# Fitting a helical minibinder to a cupin surface

This site poses a problem of shape: a small helical protein must cover β-strands rich in nonpolar side chains, while accommodating the polar groups of the loops around them. The target is a cupin from Roseovarius sp. BRH_c41, and the binder has 66 residues. All structures and binding effects described here are computed, not measured.

Target sequence: MRPDREPDFKIGPPDDPYMLRWWLIPRNEAFNVYYHRILHDDDDRALHDHPWPSFSVMMTGAIREITPEGPRILLKGDCVYRGPDMVHRLELVRGEPAETLFITGPRIREWGFHCPKGWVHWQEFVGENIGEVGRGCGEMA

Starting binder: MSRREELRRLIAQMMDDPDEDFKRWVLFVAEVVFEILSEFFSDEEMRRILRLLLEFFRDYYRRRRR

Predicted starting complex, target first:
Amino acid sequence: MRPDREPDFKIGPPDDPYMLRWWLIPRNEAFNVYYHRILHDDDDRALHDHPWPSFSVMMTGAIREITPEGPRILLKGDCVYRGPDMVHRLELVRGEPAETLFITGPRIREWGFHCPKGWVHWQEFVGENIGEVGRGCGEMA
Amino acid sequence: MSRREELRRLIAQMMDDPDEDFKRWVLFVAEVVFEILSEFFSDEEMRRILRLLLEFFRDYYRRRRR
Repeated sequence: MRPDREPDFKIGPPDDPYMLRWWLIPRNEAFNVYYHRILHDDDDRALHDHPWPSFSVMMTGAIREITPEGPRILLKGDCVYRGPDMVHRLELVRGEPAETLFITGPRIREWGFHCPKGWVHWQEFVGENIGEVGRGCGEMA
Repeated sequence: MSRREELRRLIAQMMDDPDEDFKRWVLFVAEVVFEILSEFFSDEEMRRILRLLLEFFRDYYRRRRR
């Protein structure tokens, strides 16, 4: 059953998030079970890694996962294990919302983005000053 | 056989000599996951997905034991 309550967390701009997250069990330091509704593509300026290992189930829609080895399409019923150092970004197929069941292990590292000049911590990549020239991988106009 | 019993047996088969608290945790998660999957998938598909989930937990448990 898809959650019919307000999401517990939104990822991305407050007025236009790219992912909605529901906590299907109380959040904790061991394992978490999330339901995701993905509304927009990930930021396309870089691939990112993760702070935990994860297991994902495609519930509805389709996702194009982009990795250094190339893209793949994930469809309903596909399951994906990802180690924390696996890098990717996700795109919606045809702009259609997608939903996943997402299980994570414990947080075991800091995570960030793999830029041409090196690894950039997620806080540095997303920037602190809204309205200024973007930070991302550090490219400036 | 009840779903809970079936899950308990599957966990016992796949996760030999693991922490009993961890197995209880895995059972709890498996039950939550099963409920959600039942709205989207056939029984056959759910069992395949659950076995893959249990492999995920088994691999994590084995790494901790090293």

The binder's helix 2 runs from the target's Phe31 toward its Met59 and N-terminus. A loop carrying the binder's Phe41 leads into helix 3, which lies across the target's Phe55, Cys79 and Tyr81. Each variant is built on the current lead, the best design so far, and compared with it.

## The end of helix 2 and the adjoining loop

In silico, K23R+I36V+E39D+L52P should lower affinity for the target. The binder's Val36 gains a backbone hydrogen bond with the target's Met1 but gives up Leu24. In helix 3, Pro52 lacks leucine's contact with the target's Cys79, and Arg48 loses its hydrogen bond to the target. These losses may outweigh the gain, and the starting design remains the lead.

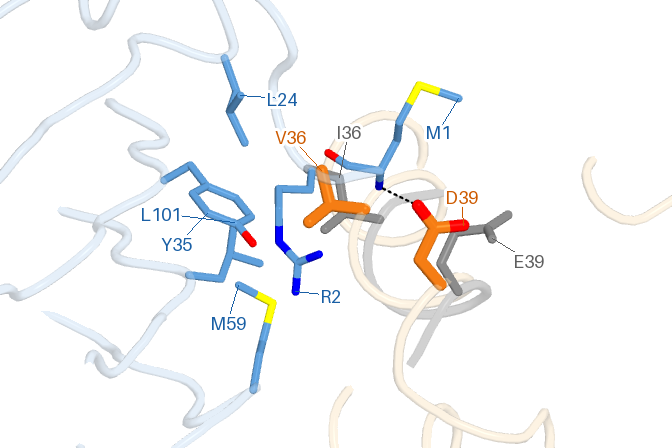
I36V and E39D near the target's Met1, Leu24 and Tyr35, with old side chains in gray, new ones in orange and target residues in blue. Dashes in these pictures mark polar contacts in a single prediction; the description keeps to bonds found in a majority of the models.

The F22Y+E39D+F40D+Y60V variant's affinity probably rises above that of the current lead. The binder's Asp40 hydrogen-bonds to the backbone of the target's Met1 and keeps phenylalanine's contacts with Met59 and Lys76, suggesting that this rim suits a small polar group. The binder's Val60 adds the target's Pro53 to its neighbors Phe31 and Pro106. No mutation can be credited alone, and all four carry forward.

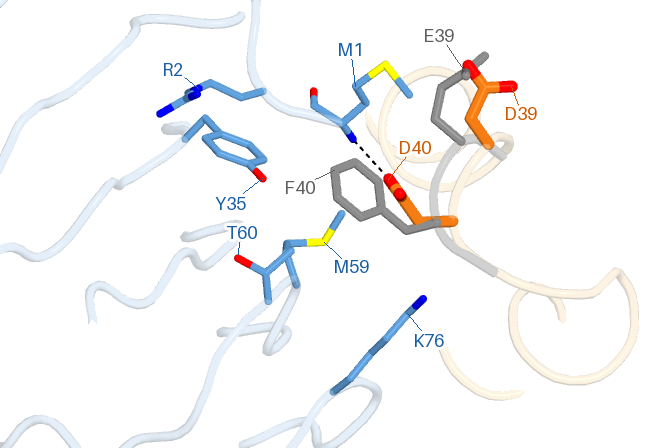
F40D and E39D beside the target's Met1, Met59 and Lys76.

With V29L+L37G+D40A+D59L, the binder likely ranks below the current lead. Lacking a side chain, its Gly37 hardly reaches the target's Met59, while Ala40 loses both that contact and the hydrogen bond to Met1. The end of helix 2 appears underpacked.

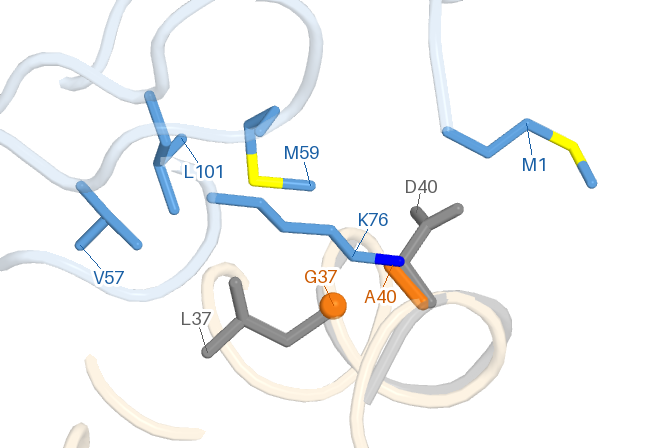
D40A and L37G near the target's Met1, Met59 and Lys76.

The L37Y+F41L+L53Y+F57V variant is predicted to be a much weaker binder than the current lead. The binder's Phe41 lies against the target's Met59, Lys76 and Gly77, whereas Leu41 only grazes Gly77. The binder's Val57 also falls short of the target's Phe31. The new tyrosines add contacts, but apparently cannot make up for the two lost rings.

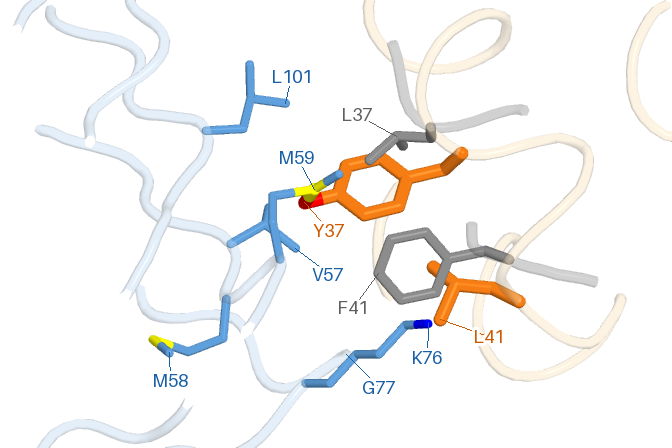
L37Y and F41L among the target's Met59, Lys76, Gly77 and Leu101.

## The nonpolar face of the strands

For V29L+F56L, predicted binding worsens sharply. The binder's Phe56 spans the target's Phe31, Pro53, Ser54, Phe55 and Tyr81. Leucine picks up Ile103 but loses Phe31 and Tyr81, so a broad, flat ring may be needed to bridge them. The binder's Leu29, which shifts from the target's Val33 to Phe31, could share responsibility.

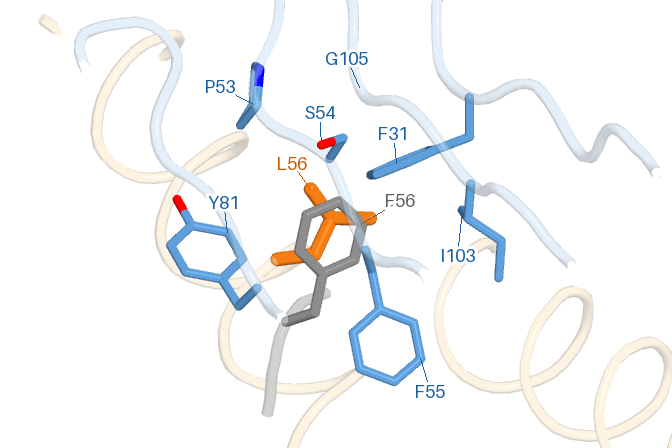
F56L among the target's Phe31, Pro53, Phe55 and Tyr81.

In silico, L37F+R63K should lower affinity considerably. The binder's Phe37 keeps the target's Met59 and adds Leu101, while position 63 only brushes the target's Tyr81 with either side chain. The contacts do not explain the drop, a reminder that touching more surface need not mean fitting better.

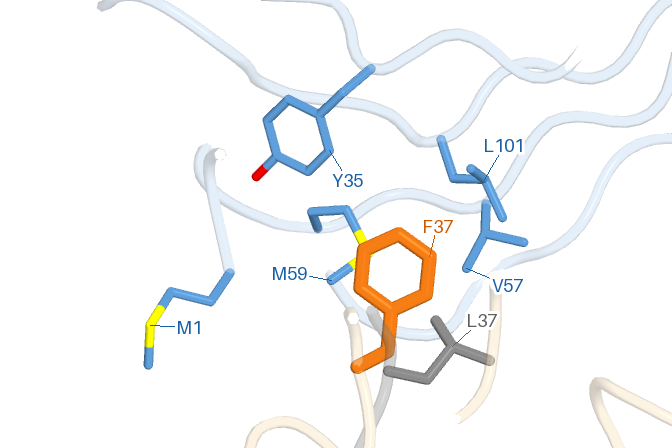
L37F beside the target's Met59 and Leu101.

The I36V+F41E+L52R+D59F variant's affinity probably sinks below that of the current lead. The binder's Glu41 retains only a glancing contact with the target's Lys76, and Val36 again loses the target's Leu24. A nearby opposite charge seems a poor substitute for the packing of a phenyl ring.

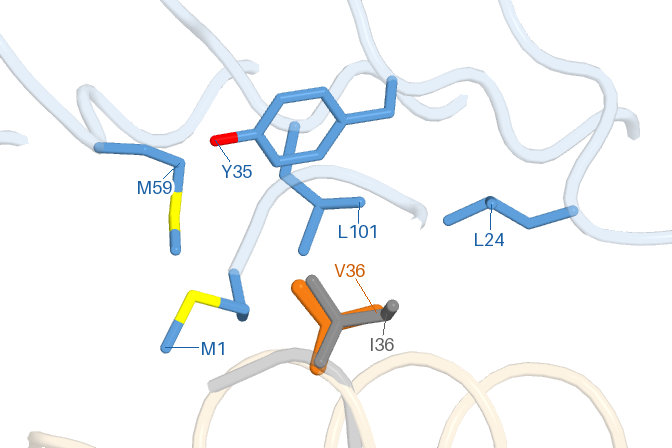
I36V near the target's Leu24, Tyr35 and Leu101.

## The Asn28 loop and the Cys79 strand

With W25Y+L52P, the binder likely ranks above the current lead. Its Tyr25 gives up tryptophan's contact with the target's Ile25, but hydrogen-bonds to Asn28 and rests against Ala30 and Phe31. A ring tipped with a hydroxyl plausibly suits this partly polar loop. The binder's Pro52 keeps both of leucine's target partners, Phe55 and Cys79. Proline also appeared in a weaker variant, so its own contribution is uncertain. Both mutations carry forward.

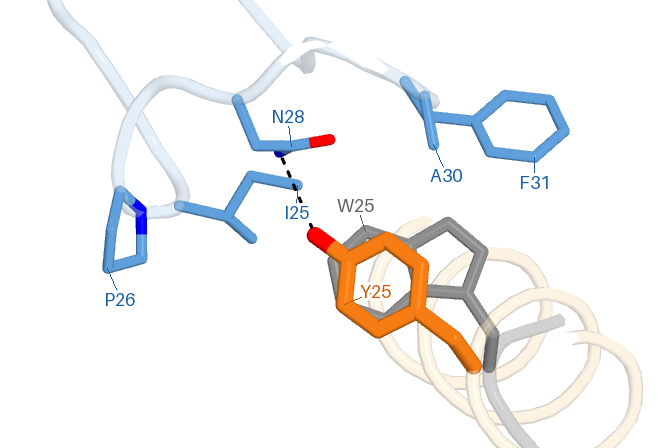
W25Y against the target's Asn28, Ala30 and Phe31.

The L37T+P52K+F57K+R63F variant is expected to bind far more weakly than the current lead. The binder's Leu37 now sits on the target's Val57 and Leu101, and threonine exchanges both for Met59. The new lysines keep their predecessors' contacts but bring charge to nonpolar surface, which may be costly. The binder's Phe63 trades the target's Pro84 for Pro53.

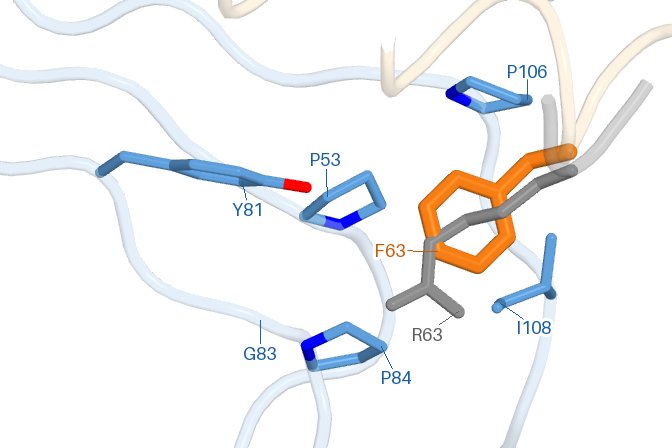
R63F near the target's Pro53, Pro84 and Ile108.

For F28M+F41Y+I49V+P52E, computed binding deteriorates markedly. The binder's Tyr41 hydrogen-bonds to the target's backbone at Met58 and Gly77 but loses Met59 and Lys76. The shorter Val49 no longer reaches the target's Val57 or Cys79, and Tyr25 loses its bond to the target's Asn28. The new hydrogen bonds apparently do not repay these losses.

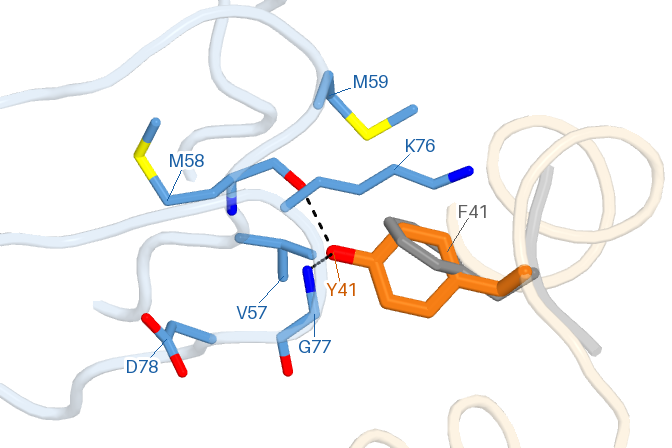
F41Y beside the target's Met58, Met59, Lys76 and Gly77.

## Helix 3 and the Phe55 region

In silico, F56I+V60M should greatly reduce affinity. In the current lead, the binder's Phe56 extends as far as the target's Ile103 and Thr104, whereas isoleucine holds only Phe55 and Tyr81. The binder's Met60 adds the target's Gly105 and Pro106, but these peripheral contacts seem not to compensate.

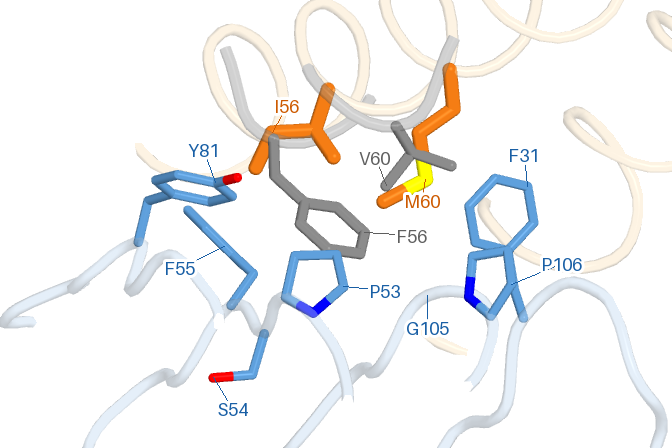
F56I and V60M near the target's Phe55, Tyr81 and Pro106.

The L53A+F56W+V60I+R63Y variant's affinity probably falls far below that of the current lead. The binder's Trp56 keeps all of phenylalanine's target partners, adds Gly105 and hydrogen-bonds to the Ser54 backbone. Its Tyr63 also touches more of the target. The contacts offer no clear explanation, although crowding or the small Ala53 could matter.

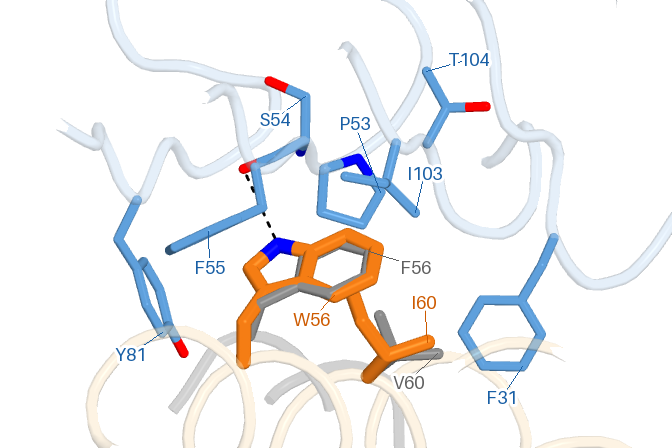
F56W and V60I among the target's Phe31, Ser54, Phe55 and Tyr81.

With L37V+P52W, the binder likely ranks far below the current lead. Like threonine, its Val37 trades the target's Val57 and Leu101 for Met59, perhaps because short, β-branched side chains fit poorly here. The binder's Trp52 finds no partner beyond the target's Phe55 and Cys79, while Ile49 loses its hold on that phenylalanine.

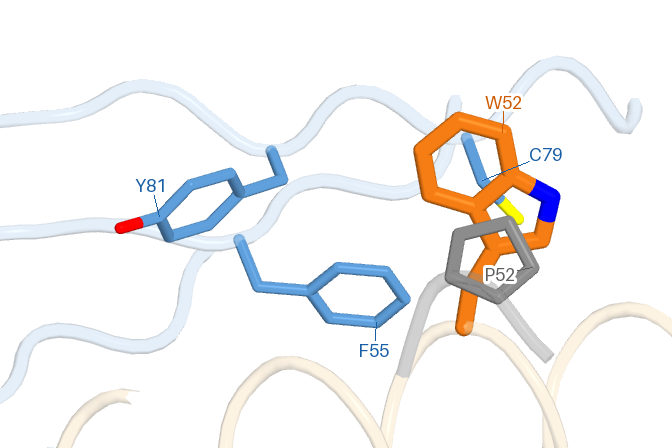
P52W beside the target's Phe55 and Cys79.

## Around Phe31 and Tyr81

The Y22E+Y25L variant is modelled as a weaker binder than the current lead. The binder's Leu25 keeps the target's Phe31 but loses Ala30 and the hydrogen bond to Asn28. Position 22 has little contact to lose, so the tyrosine at 25 is the likelier source of the difference.

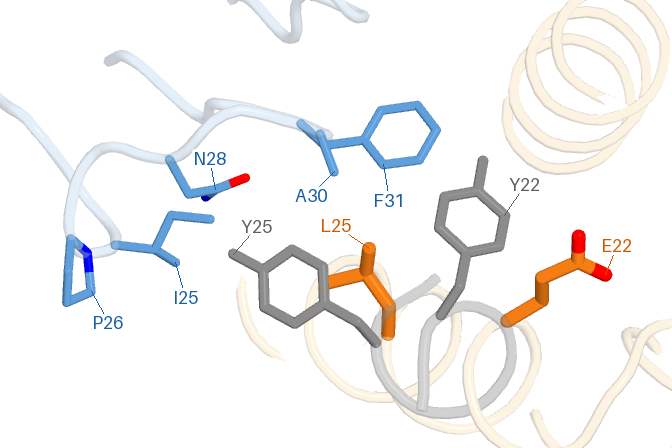
Y25L and Y22E near the target's Asn28, Ala30 and Phe31.

For L53Q+D59N, predicted binding suffers badly. The binder's Asp59 hydrogen-bonds to the target's Tyr81, while the neutral Asn59 makes no lasting contact. The binder's Gln53 puts an amide against the target's Phe55 and Ile103, whose side chains cannot replace the water it would shed. Either change could be responsible.

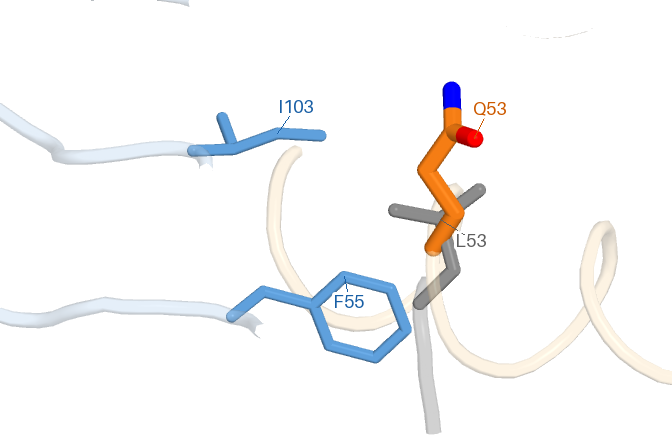
L53Q against the target's Phe55 and Ile103.

In silico, L53I+F57P should leave affinity about unchanged. The binder's Ile53 stays nonpolar and adds the target's Val57 and Ile103, while Pro57 still touches the target's Phe31. These gains may be offset by the binder's Tyr25 losing the target's Asn28 and Ala30. The lead stays as it is.

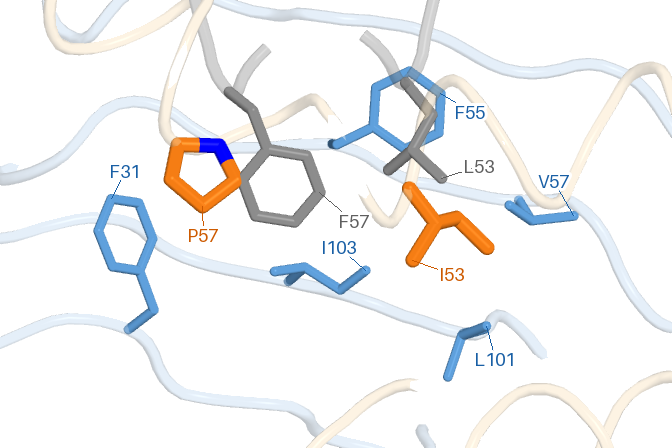
L53I and F57P near the target's Phe31, Phe55, Val57 and Ile103.

The I36L+F56I variant's affinity probably drops far below that of the current lead. The binder's Ile56 misses the target's Phe31, Ile103 and Thr104, and its Leu36 loses Leu101. As with the other aliphatic replacements at 56, losing Phe31 accompanies a large predicted decline.

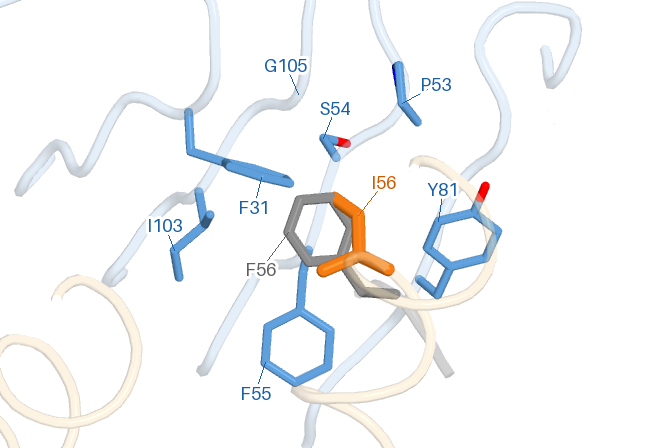
F56I among the target's Phe31, Phe55, Tyr81 and Ile103.

With I49W+F56W, the binder likely ranks below the current lead. Its tryptophans hydrogen-bond to the target's backbone, Trp49 at Gly77 and Trp56 at Ser54. However, position 49 loses the target's Phe55, and Pro52 loses Cys79. The larger rings may disturb the seating of helix 3.

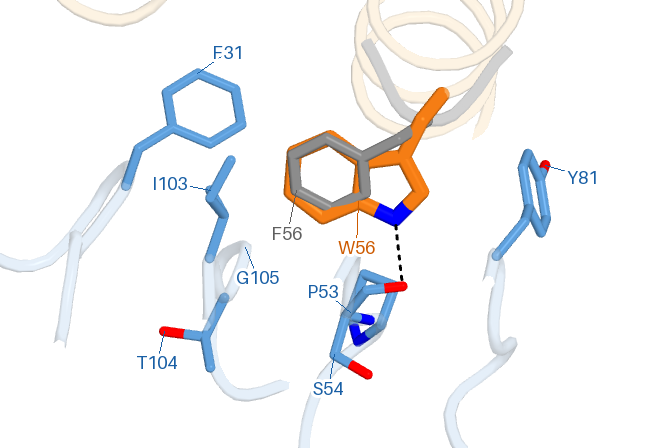
F56W near the target's Phe31, Ser54, Tyr81 and Gly105.

## The complete interface

The best design overall is the W25Y+L52P variant, which carries F22Y+W25Y+E39D+F40D+L52P+Y60V relative to the start. It is predicted to bind better than the starting design, and its interface is modelled with confidence.

Final binder: MSRREELRRLIAQMMDDPDEDYKRYVLFVAEVVFEILSDDFSDEEMRRILRPLLEFFRDVYRRRRR

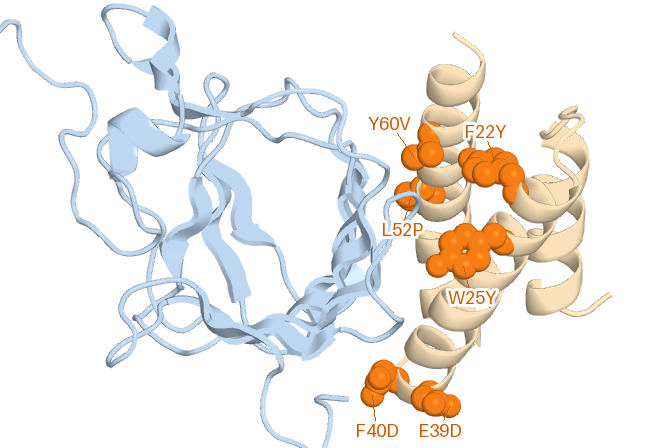
The final complex, with the target in pale blue, the binder in pale orange and side chains that differ from the start as orange spheres.

The predictions favor a nonpolar core of closely matched side chains, although combined mutations leave each position's role an inference. The binder's Phe56 bridges the target's Phe31, Phe55 and Tyr81, and its Phe41 covers the target's Val57, Met59, Lys76 and Gly77. Between and beside them, the favored binder residues are Ile36, Leu37, Ile49 and leucine or isoleucine at 53.

At the rim, the predictions favor polar groups with specific partners: the binder's Tyr25 with the target's Asn28, Asp40 with the Met1 backbone, and Asp59 with Tyr81. They argue against replacing Phe41, Phe56 or Leu37 with any of the smaller or larger residues tried, against polar side chains at 53, and against adding bulk merely to make more contacts.